# Comparing nanobody variants against a DUF402 protein

The target is a DUF402 domain-containing protein from Bacilli: MNHQKIIERKIKYNGEVIEHPCFPLKVLDDELAILYHKITTSFEMPIGNSLLHIPKGSYTVAFYWHYKSYNVYVFRNSKHKVIGLYINIVKETEINTTAVTFKDLIIDIAIRPDGEYAVLDQDELTEPLNQFENGTVNVVLNQLIDSILDIKYFTIRESEKVLRQNRGV

The starting binder is a 119-residue nanobody (VHH): QVQLQESGGGLVQAGGSLRLSCAASERLSSINAMGWYRQAPGKEREFVATITRGGITRYADSVKGRFTISRDNAKNTVYLQMNSLKPEDTAVYYCAAEGKEYRFRVVYWGQGTQVTVSS

In silico complex, binder last:
């Protein structure tokens, strides 16, 4: 078991830095990180006209890639059932043994287990999405929407593998 | 964290009208979206309407054409105008604010205001 935590460092679009200690399930420098974070307070997340309830005792298995413009959080409840996914559109992801750092690009996608999704935080933009970040966020968003099911199945399967590999420690 | 105070609930006859108000502790321009949900006894809380920071509105199918959500930035208040009320609209109505805390977009709730529509 690795008792040392790793920092998730989110650089918000306004430059503010938000850090969260996480447990590393897998870290490959300059390539891939998979981090665990326990949820200690329940909350609701809006998805379209409905709510996704995230109970206390749930956790995330979060995937970060150096070479991708997004990361993926897989939510599981205390019985380890997948209850949702969350995708952040990002840039400049840096991965080492002490921290995973990325620049947040505002737009997120919330995804139900059945694949129903909602694009979030578009209302935070001060310019049209097709102009924001020279149009690159709109391109990434459209690619992600086209690939939602593939991303869901891959990250759910990989989250099961890493949880199993860390269960006996 | 945003604090929400609802008002304007009460008893009204079917076909009548009622206006709900929700005062926010933060400027409306700093809140991603404001909205209303409702919950009848023994039922799950259901979406009614939202208005985004940019003024885009959405409504549940069951209330389209009868309810109107609006905001007044000067009064820091969001309104739900409810017309042509039906007994099926009887519920506790909750003001909702959508914000981004820590890592996720989440919903903050008011304490609720009762709306009762008599036949």
């Amino acid at each position: 078991m690795n008792h040392q935590k790793i920092i998730e460092r989110k650089i918000k679009y306004n430059g503010e830095v938000i850090e969260h200690p996480c447990f590393p399930l897998k870290v490959l420098d300059d390539e891939l990180a998979i981090l665990y974070h326990k949820i200690t307070t329940s909350f609701e997340m809006p998805i379209g006209n409905s709510l996704l309830h995230i109970p206390k005792g749930s956790y995330t298995v979060a995937f970060y890639w150096h070479y991708k413009s997004y990361n993926v959080y897989v939510f599981r409840n205390s019985k380890h059932k997948v209850i949702g996914l969350y995708i952040n559109i990002v840039k400049e992801t840096e991965i080492n043994t002490t921290a995973v750092t990325f620049k947040d690009l505002i737009i997120d996608i919330a995804i139900r287990p059945d694949g129903e999704y909602a694009v979030l935080d578009q209302d935070e933009l001060t310019e049209p999405l097709n102009q924001f970040e020279n149009g690159t966020v709109n391109v990434v968003l459209n690619q992600l929407i086209d690939s939602i099911l593939d991303i869901k199945y891959f990250t759910i399967r990989e989250s099961e593998k890493v949880l199993r590999q860390n269960r006996g420690v | 964290q945003v604090q929400l105070q609802e008002s304007g609930g009460g008893l009204v006859q079917a076909g009548g009208s009622l206006r709900l108000s929700c005062a926010a502790s933060e400027r409306l321009s700093s809140i991603n979206a404001m909205g209303w949900y409702r919950q009848a006894p023994g039922k799950e809380r259901e979406f009614v309407a939202t208005i985004t920071r940019g003024g885009i509105t959405r409504y549940a199918d069951s209330v389209k054409g009868r309810f109107t959500i609006s905001r007044d930035n000067a009064k820091n208040t969001v309104y739900l105008q409810m017309n042509s009320l039906k007994p099926e609209d009887t519920a506790v109505y909750y003001c909702a604010a959508e914000g981004k805390e820590y890592r996720f977009r989440v919903v903050y709730w008011g304490q609720g205001t009762q709306v009762t529509v008599s036949s």

Numbering runs sequentially along each chain and follows no antibody scheme. Nothing here has been measured: structures and outcomes alike are computed predictions.

The target site combines an aromatic cluster (Phe43, Tyr73, Tyr86, Phe75), an acidic patch (Asp104, Asp108, Asp121, Asp123, Glu124) and a stretch of strand and loop from Glu44 to Leu51. Its strands also present Glu8, Lys10, Ile18, His20 and His37. The nanobody meets this surface mainly through its CDR3 loop, with further contacts from CDR1, CDR2 and the framework.

Each candidate is built on the parent, the best design so far, and compared with it. Edits carry forward only when a candidate becomes the new parent.

## 1. Arg58Thr + Val106Phe

On this prediction, Arg58Thr + Val106Phe would make binding much weaker. In the parent, Arg58 of CDR2 hydrogen-bonds to the target's Asn49 and Gly48 backbone, while Val106 of CDR3 rests against target Phe43. Threonine may lack the reach and phenylalanine may crowd its neighbour, but the candidate cannot be placed reliably enough to tell.

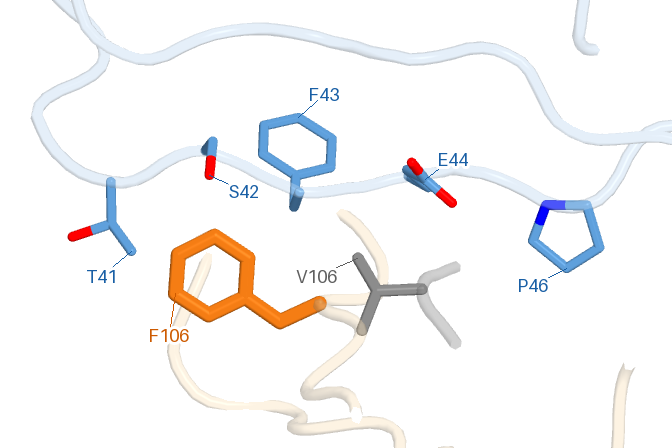
Binder edit Val106Phe, with the old side chain gray, the new one orange and target residues including Phe43, Glu44 and Pro46 blue. Here and below, any dashes link polar atoms that lie close in one sampled model; the discussion ignores those that don't recur across predictions.

## 2. Arg58Ser + Glu98Phe

In the Arg58Ser + Glu98Phe variant, the binder's predicted hold on the target is far weaker. Serine is probably too short for arginine's hydrogen bonds, and a bulky ring replaces the CDR3 glutamate lying against target Pro46. No dependable binding arrangement emerges, and either edit could be responsible.

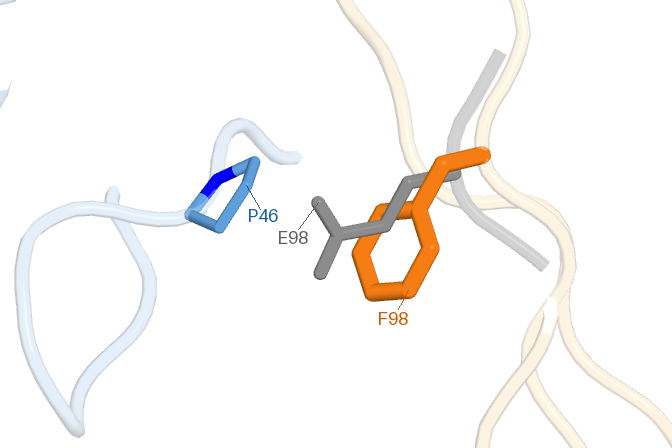
Binder edit Glu98Phe beside target Pro46.

## 3. Arg105Ile

For Arg105Ile, the computed verdict is neutral for binding. This CDR3 position gives up salt bridges to target Asp121 and Asp123, yet isoleucine still touches target Pro46, Leu120 and Asp121 and keeps the backbone hydrogen bond to target Tyr86. New links may compensate: binder Asn32 hydrogen-bonds to target Asp121, and binder Lys100 pairs with target Asp104. The parent keeps its arginine.

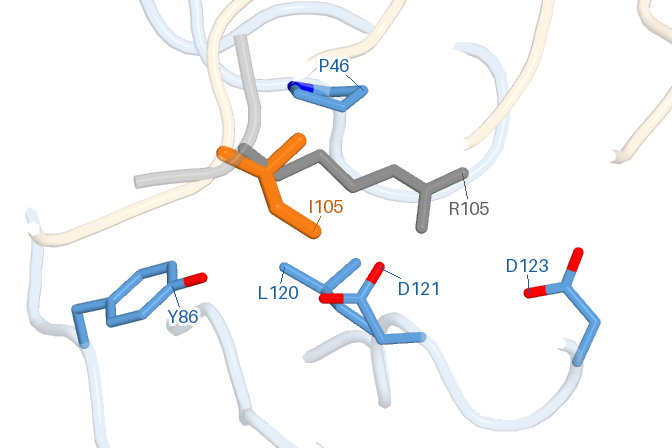
Binder edit Arg105Ile among target Pro46, Tyr86, Leu120, Asp121 and Asp123.

## 4. Arg58His + Arg103Tyr + Arg105Tyr

As modelled, Arg58His + Arg103Tyr + Arg105Tyr would weaken binding greatly. The parent's Arg103, in CDR3, forms a salt bridge with target Glu8, hydrogen-bonds to target His37 and lies against target His20 and Tyr73. Removing so much positive charge plausibly suits an acidic site poorly, although the new complex is too uncertain to inspect.

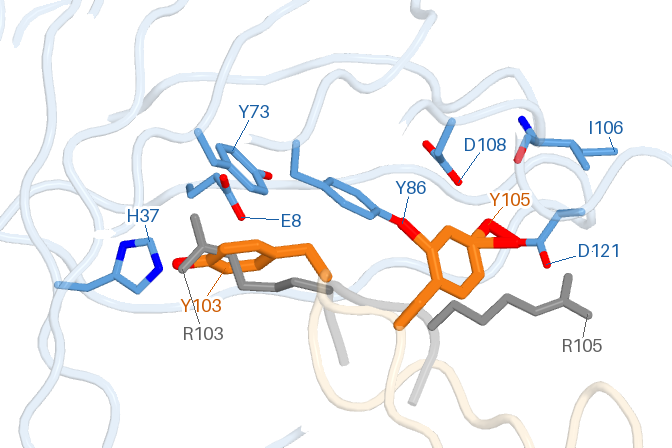
Binder edits Arg103Tyr + Arg105Tyr with target residues including Glu8, His37, Tyr73, Tyr86 and Asp121.

## 5. Tyr102Glu

In the Tyr102Glu variant, the binder's computed hold on the target is stronger. Tyrosine at this CDR3 position only leans on target His20. Glutamate keeps that contact, hydrogen-bonds to the same histidine, reaches target Ile18 and gains a backbone hydrogen bond to target Lys10. A slimmer polar side chain may let the loop settle closer. This candidate becomes the parent.

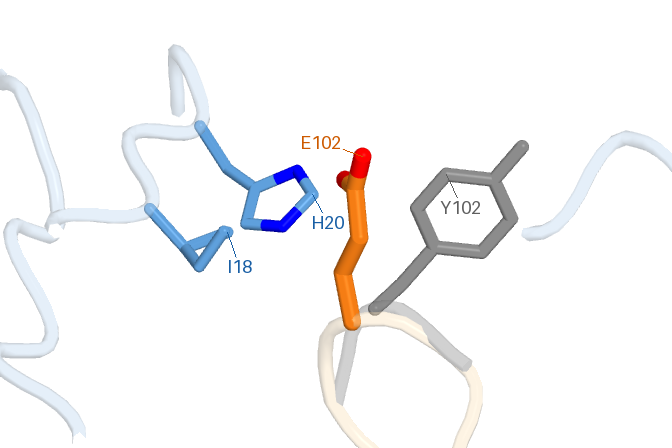
Binder edit Tyr102Glu beside target Ile18 and His20.

## 6. Thr52Asn + Glu102Lys + Val106Ile

The combination Thr52Asn + Glu102Lys + Val106Ile is predicted to be neutral for binding. Binder position 52, in CDR2, still meets target Asp123, and binder position 106 still meets target Phe43. Lysine loses the hydrogen bond to target His20 but preserves the other contacts of glutamate, which suggests that loop placement matters more than charge at 102. The parent stands.

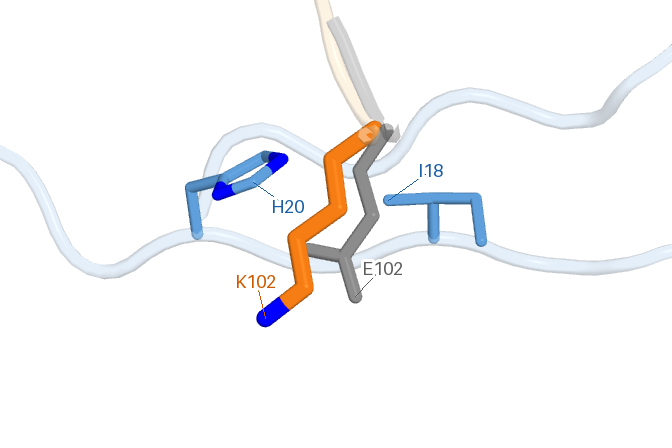
Binder edit Glu102Lys beside target Ile18 and His20.

## 7. Glu102Tyr + Arg103Ser

On this prediction, Glu102Tyr + Arg103Ser would make binding far weaker. Tyrosine gives back what candidate 5 gains at target Lys10 and Ile18. Serine hydrogen-bonds to target Tyr73 but lacks arginine's contacts with target Glu8, His20 and His37. Binder Arg105 also loses its salt bridge to target Asp123. Both edits probably contribute.

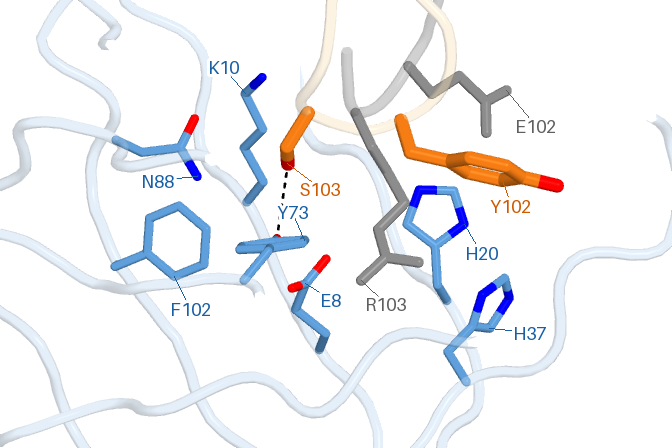
Binder edits Glu102Tyr + Arg103Ser with target residues including Glu8, Lys10, His20, His37 and Tyr73.

## 8. Thr52Ser + Arg103Leu

With Thr52Ser + Arg103Leu, the binder's expected hold is much weaker. Serine trims a methyl group beside target Asp123, while leucine can supply neither the salt bridge to target Glu8 nor the hydrogen bond to target His37. The latter looks the larger loss, but there is no trustworthy model of the complex to confirm it.

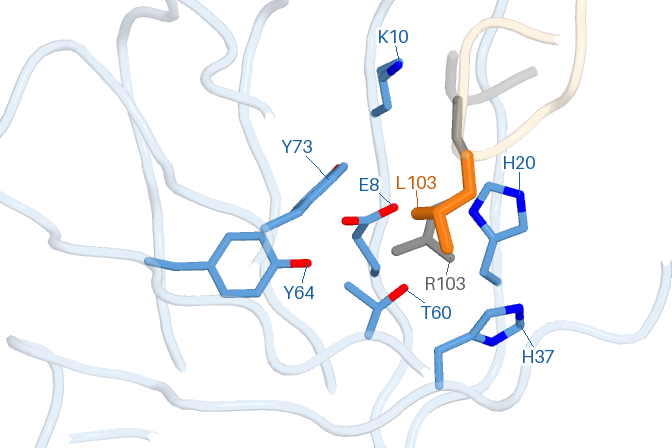
Binder edit Arg103Leu with target residues including Glu8, His20, His37 and Tyr73.

## 9. Arg58Leu + Glu98Lys + Arg105Asn

For Arg58Leu + Glu98Lys + Arg105Asn, the computed verdict is strongly destabilizing for binding. Leucine's side chain cannot hydrogen-bond to target Asn49, lysine reverses the charge beside target Pro46, and asparagine cannot form salt bridges with the acidic patch. Candidate 3 tolerates losing those bridges, so they are unlikely to be the whole explanation. The binder's placement is unresolved.

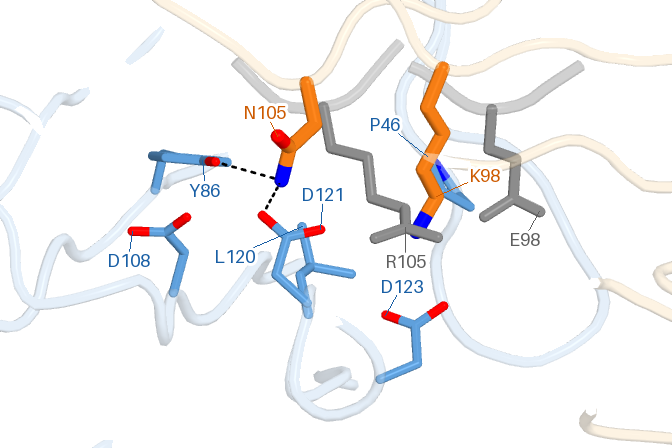
Binder edits Glu98Lys + Arg105Asn with target residues including Pro46, Tyr86, Asp121 and Asp123.

## 10. Thr52Ser + Arg58Ala + Phe104Ser

As modelled, Thr52Ser + Arg58Ala + Phe104Ser would weaken binding sharply. The parent's Phe104, in CDR3, nestles among target Phe43, Tyr73, Phe75 and Tyr86, a hydrophobic space that small, polar serine would probably leave unfilled. Both CDR2 side chains shrink too, and without a reliable complex the effects cannot be separated.

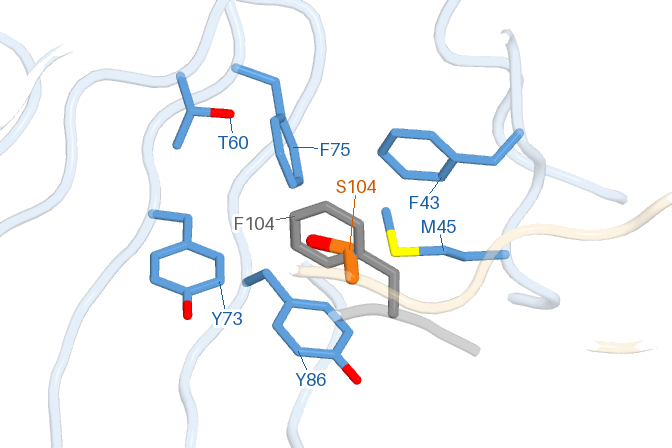
Binder edit Phe104Ser with target residues including Phe43, Tyr73, Phe75 and Tyr86.

## 11. Glu102Trp + Val107Tyr

In the Glu102Trp + Val107Tyr variant, the predicted hold is far weaker. The parent's Val107, in CDR3, bonds backbone to backbone with target Glu44 and touches target Pro46. Large rings here and beside target His20 may keep the loop from seating, though the prediction settles on no clear arrangement.

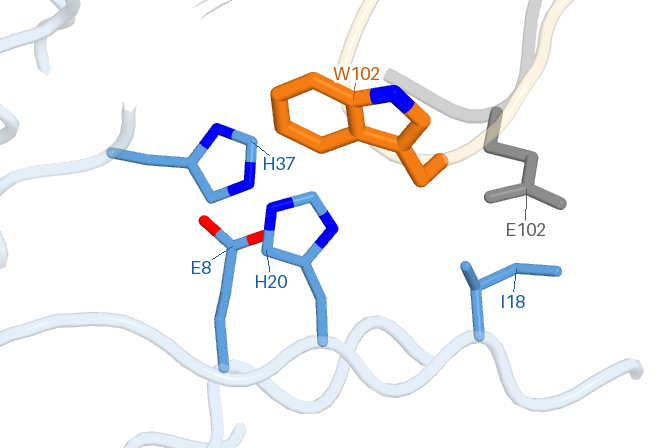
Binder edit Glu102Trp with target Glu8, Ile18, His20 and His37.

## 12. Ile56Ser + Gly99Lys

The pair Ile56Ser + Gly99Lys is predicted to be stabilizing for binding. Neither position, in CDR2 and CDR3 respectively, touches the target consistently before or after. Elsewhere, binder Arg53 gains a salt bridge to target Glu124 and binder Val107 settles against target Glu44, while binder Arg105 loses its backbone bond to target Tyr86. These shifts do not clearly explain the gain. This candidate becomes the parent.

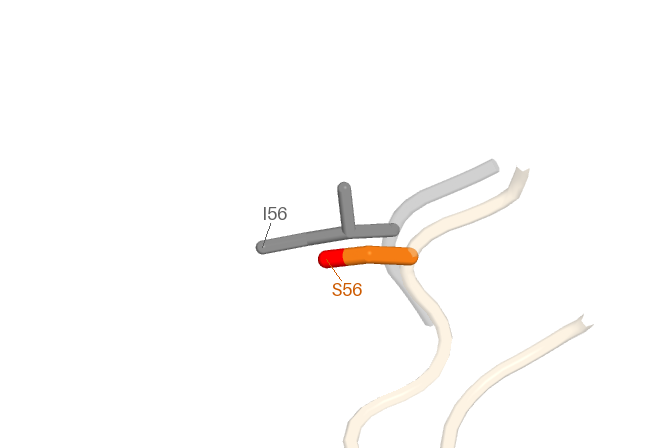
Binder edit Ile56Ser, with no target residue near enough to draw.

## 13. Asn32Leu + Arg103Val + Phe104Leu

On this prediction, Asn32Leu + Arg103Val + Phe104Leu would make binding weaker. In CDR1, leucine replaces a hydrogen bond to target Glu124 with simple contact. Valine loses the salt bridge to target Glu8 but touches target Lys10, Tyr73 and Asn88, and its backbone bonds to target Tyr86. Binder Leu104 still occupies the aromatic cluster and also reaches target Met45. These substitute contacts may limit the damage.

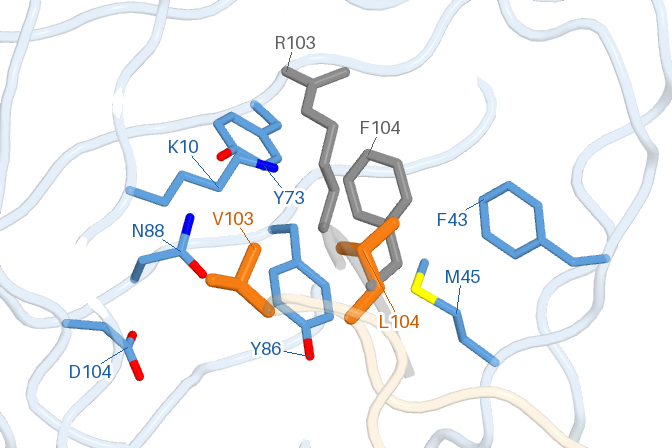
Binder edits Arg103Val + Phe104Leu with target residues including Lys10, Phe43, Met45, Tyr73 and Tyr86.

## 14. Arg105Pro + Val107His

With Arg105Pro + Val107His, the binder's computed hold is much weaker. Proline loses arginine's salt bridges and only grazes target Phe43, Glu44 and Met45. Histidine bonds to the target's Glu44 backbone but leaves Pro46, and binder Arg58 loses its hydrogen bond to target Asn49. Since isoleucine is tolerated at 105, altered loop shape is a likelier cause than lost charge alone.

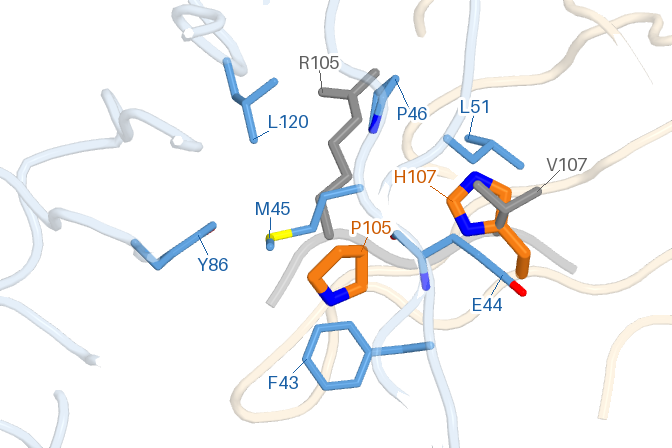
Binder edits Arg105Pro + Val107His with target residues including Phe43, Glu44, Met45 and Pro46.

## 15. Thr52Asn + Glu98Met + Val107Asn

For Thr52Asn + Glu98Met + Val107Asn, the modelled verdict is strongly destabilizing for binding. Binder Asn52 gains a hydrogen bond to target Asp123, but both other positions leave target Pro46, and binder Asn107 loses the backbone pairing with target Glu44. Binder Glu102 also loses its bond to target Lys10, and binder Phe104 parts from target Tyr86, suggesting that much of CDR3 shifts.

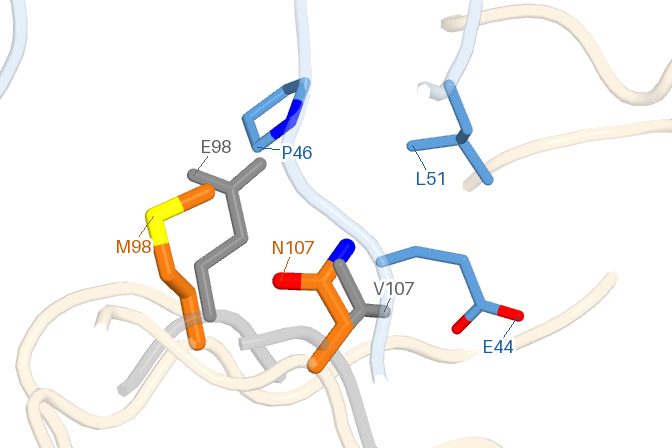
Binder edits Glu98Met + Val107Asn with target Glu44, Pro46 and Leu51.

## 16. Asn32Pro + Glu101Asn + Glu102Asp

As modelled, Asn32Pro + Glu101Asn + Glu102Asp would make binding stronger. Proline rests against target Glu124 in place of a hydrogen bond, and CDR3 position 101 has no lasting contact either way. The shorter aspartate leaves target His20 but keeps target Lys10 and Ile18. Binder Arg105 regains its backbone bond to target Tyr86, while binder Arg53 loses its salt bridge. A stiffer CDR1 or less negative charge may help, but the contacts give no clear answer. This candidate becomes the parent.

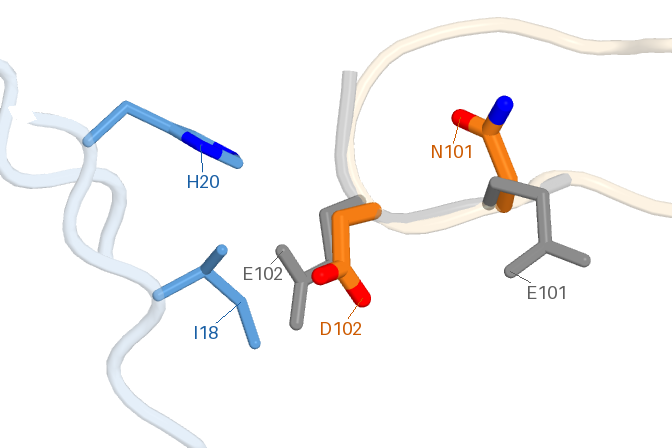
Binder edits Glu101Asn + Glu102Asp with target Ile18 and His20.

## 17. Lys100Asn + Val107Tyr

In the Lys100Asn + Val107Tyr variant, the predicted hold is far weaker. Although close to the like charge of target Lys10, the parent's Lys100 in CDR3 forms salt bridges with target Asp104, Asp108 and Asp121 and bonds to the target's Ile106 backbone. Short, neutral asparagine keeps none of this. Tyrosine touches target Glu44 and Pro46 but loses the backbone pairing, so either edit could be costly.

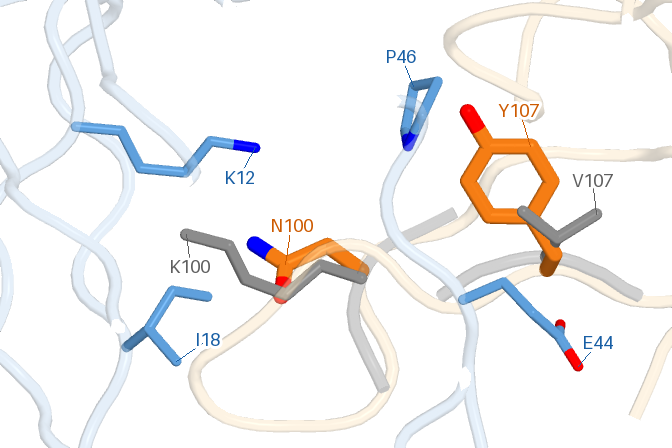
Binder edits Lys100Asn + Val107Tyr, with the old binder overlaid on the new pose, near target Lys12, Ile18, Glu44 and Pro46.

## The best design and what this target wants

Candidate 16 ranks highest overall: QVQLQESGGGLVQAGGSLRLSCAASERLSSIPAMGWYRQAPGKEREFVATITRGGSTRYADSVKGRFTISRDNAKNTVYLQMNSLKPEDTAVYYCAAEKKNDRFRVVYWGQGTQVTVSS

It differs from the start by Asn32Pro + Ile56Ser + Gly99Lys + Glu101Asn + Tyr102Asp, accumulated through candidates 5, 12 and 16. Its predicted binding is far stronger than the start's, and its interface is modelled with confidence.

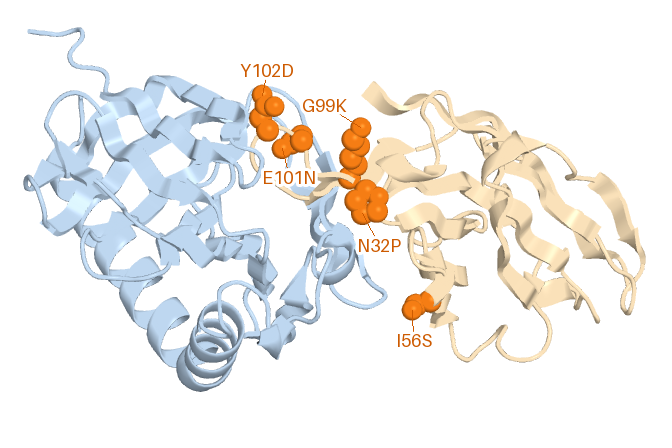
The final complex, with the target pale blue, the binder pale orange and side chains that differ from the start as orange spheres.

The predictions favor an interface carried by CDR3: lysine at 100 for the acidic patch, arginine at 103 for target Glu8 and His37, a sizeable hydrophobe such as phenylalanine at 104 for the aromatic cluster, and compact valine at 107, its backbone paired with target Glu44. In CDR2, they favor keeping Arg58 within reach of target Asn49. These preferences are inferred from contacts and combined edits, since none of these positions is changed alone.

At binder position 102, glutamate, aspartate and lysine all preserve the backbone bond to target Lys10 and the contact with target Ile18. Binder position 105 accepts arginine or isoleucine, both of which can lie against target Pro46 and Leu120.

The predictions argue against aromatic rings at binder positions 102 and 107, shortened side chains at 58, 100 and 103, a small polar residue at 104, and combinations that pull binder positions 98, 105 and 107 away from target Pro46.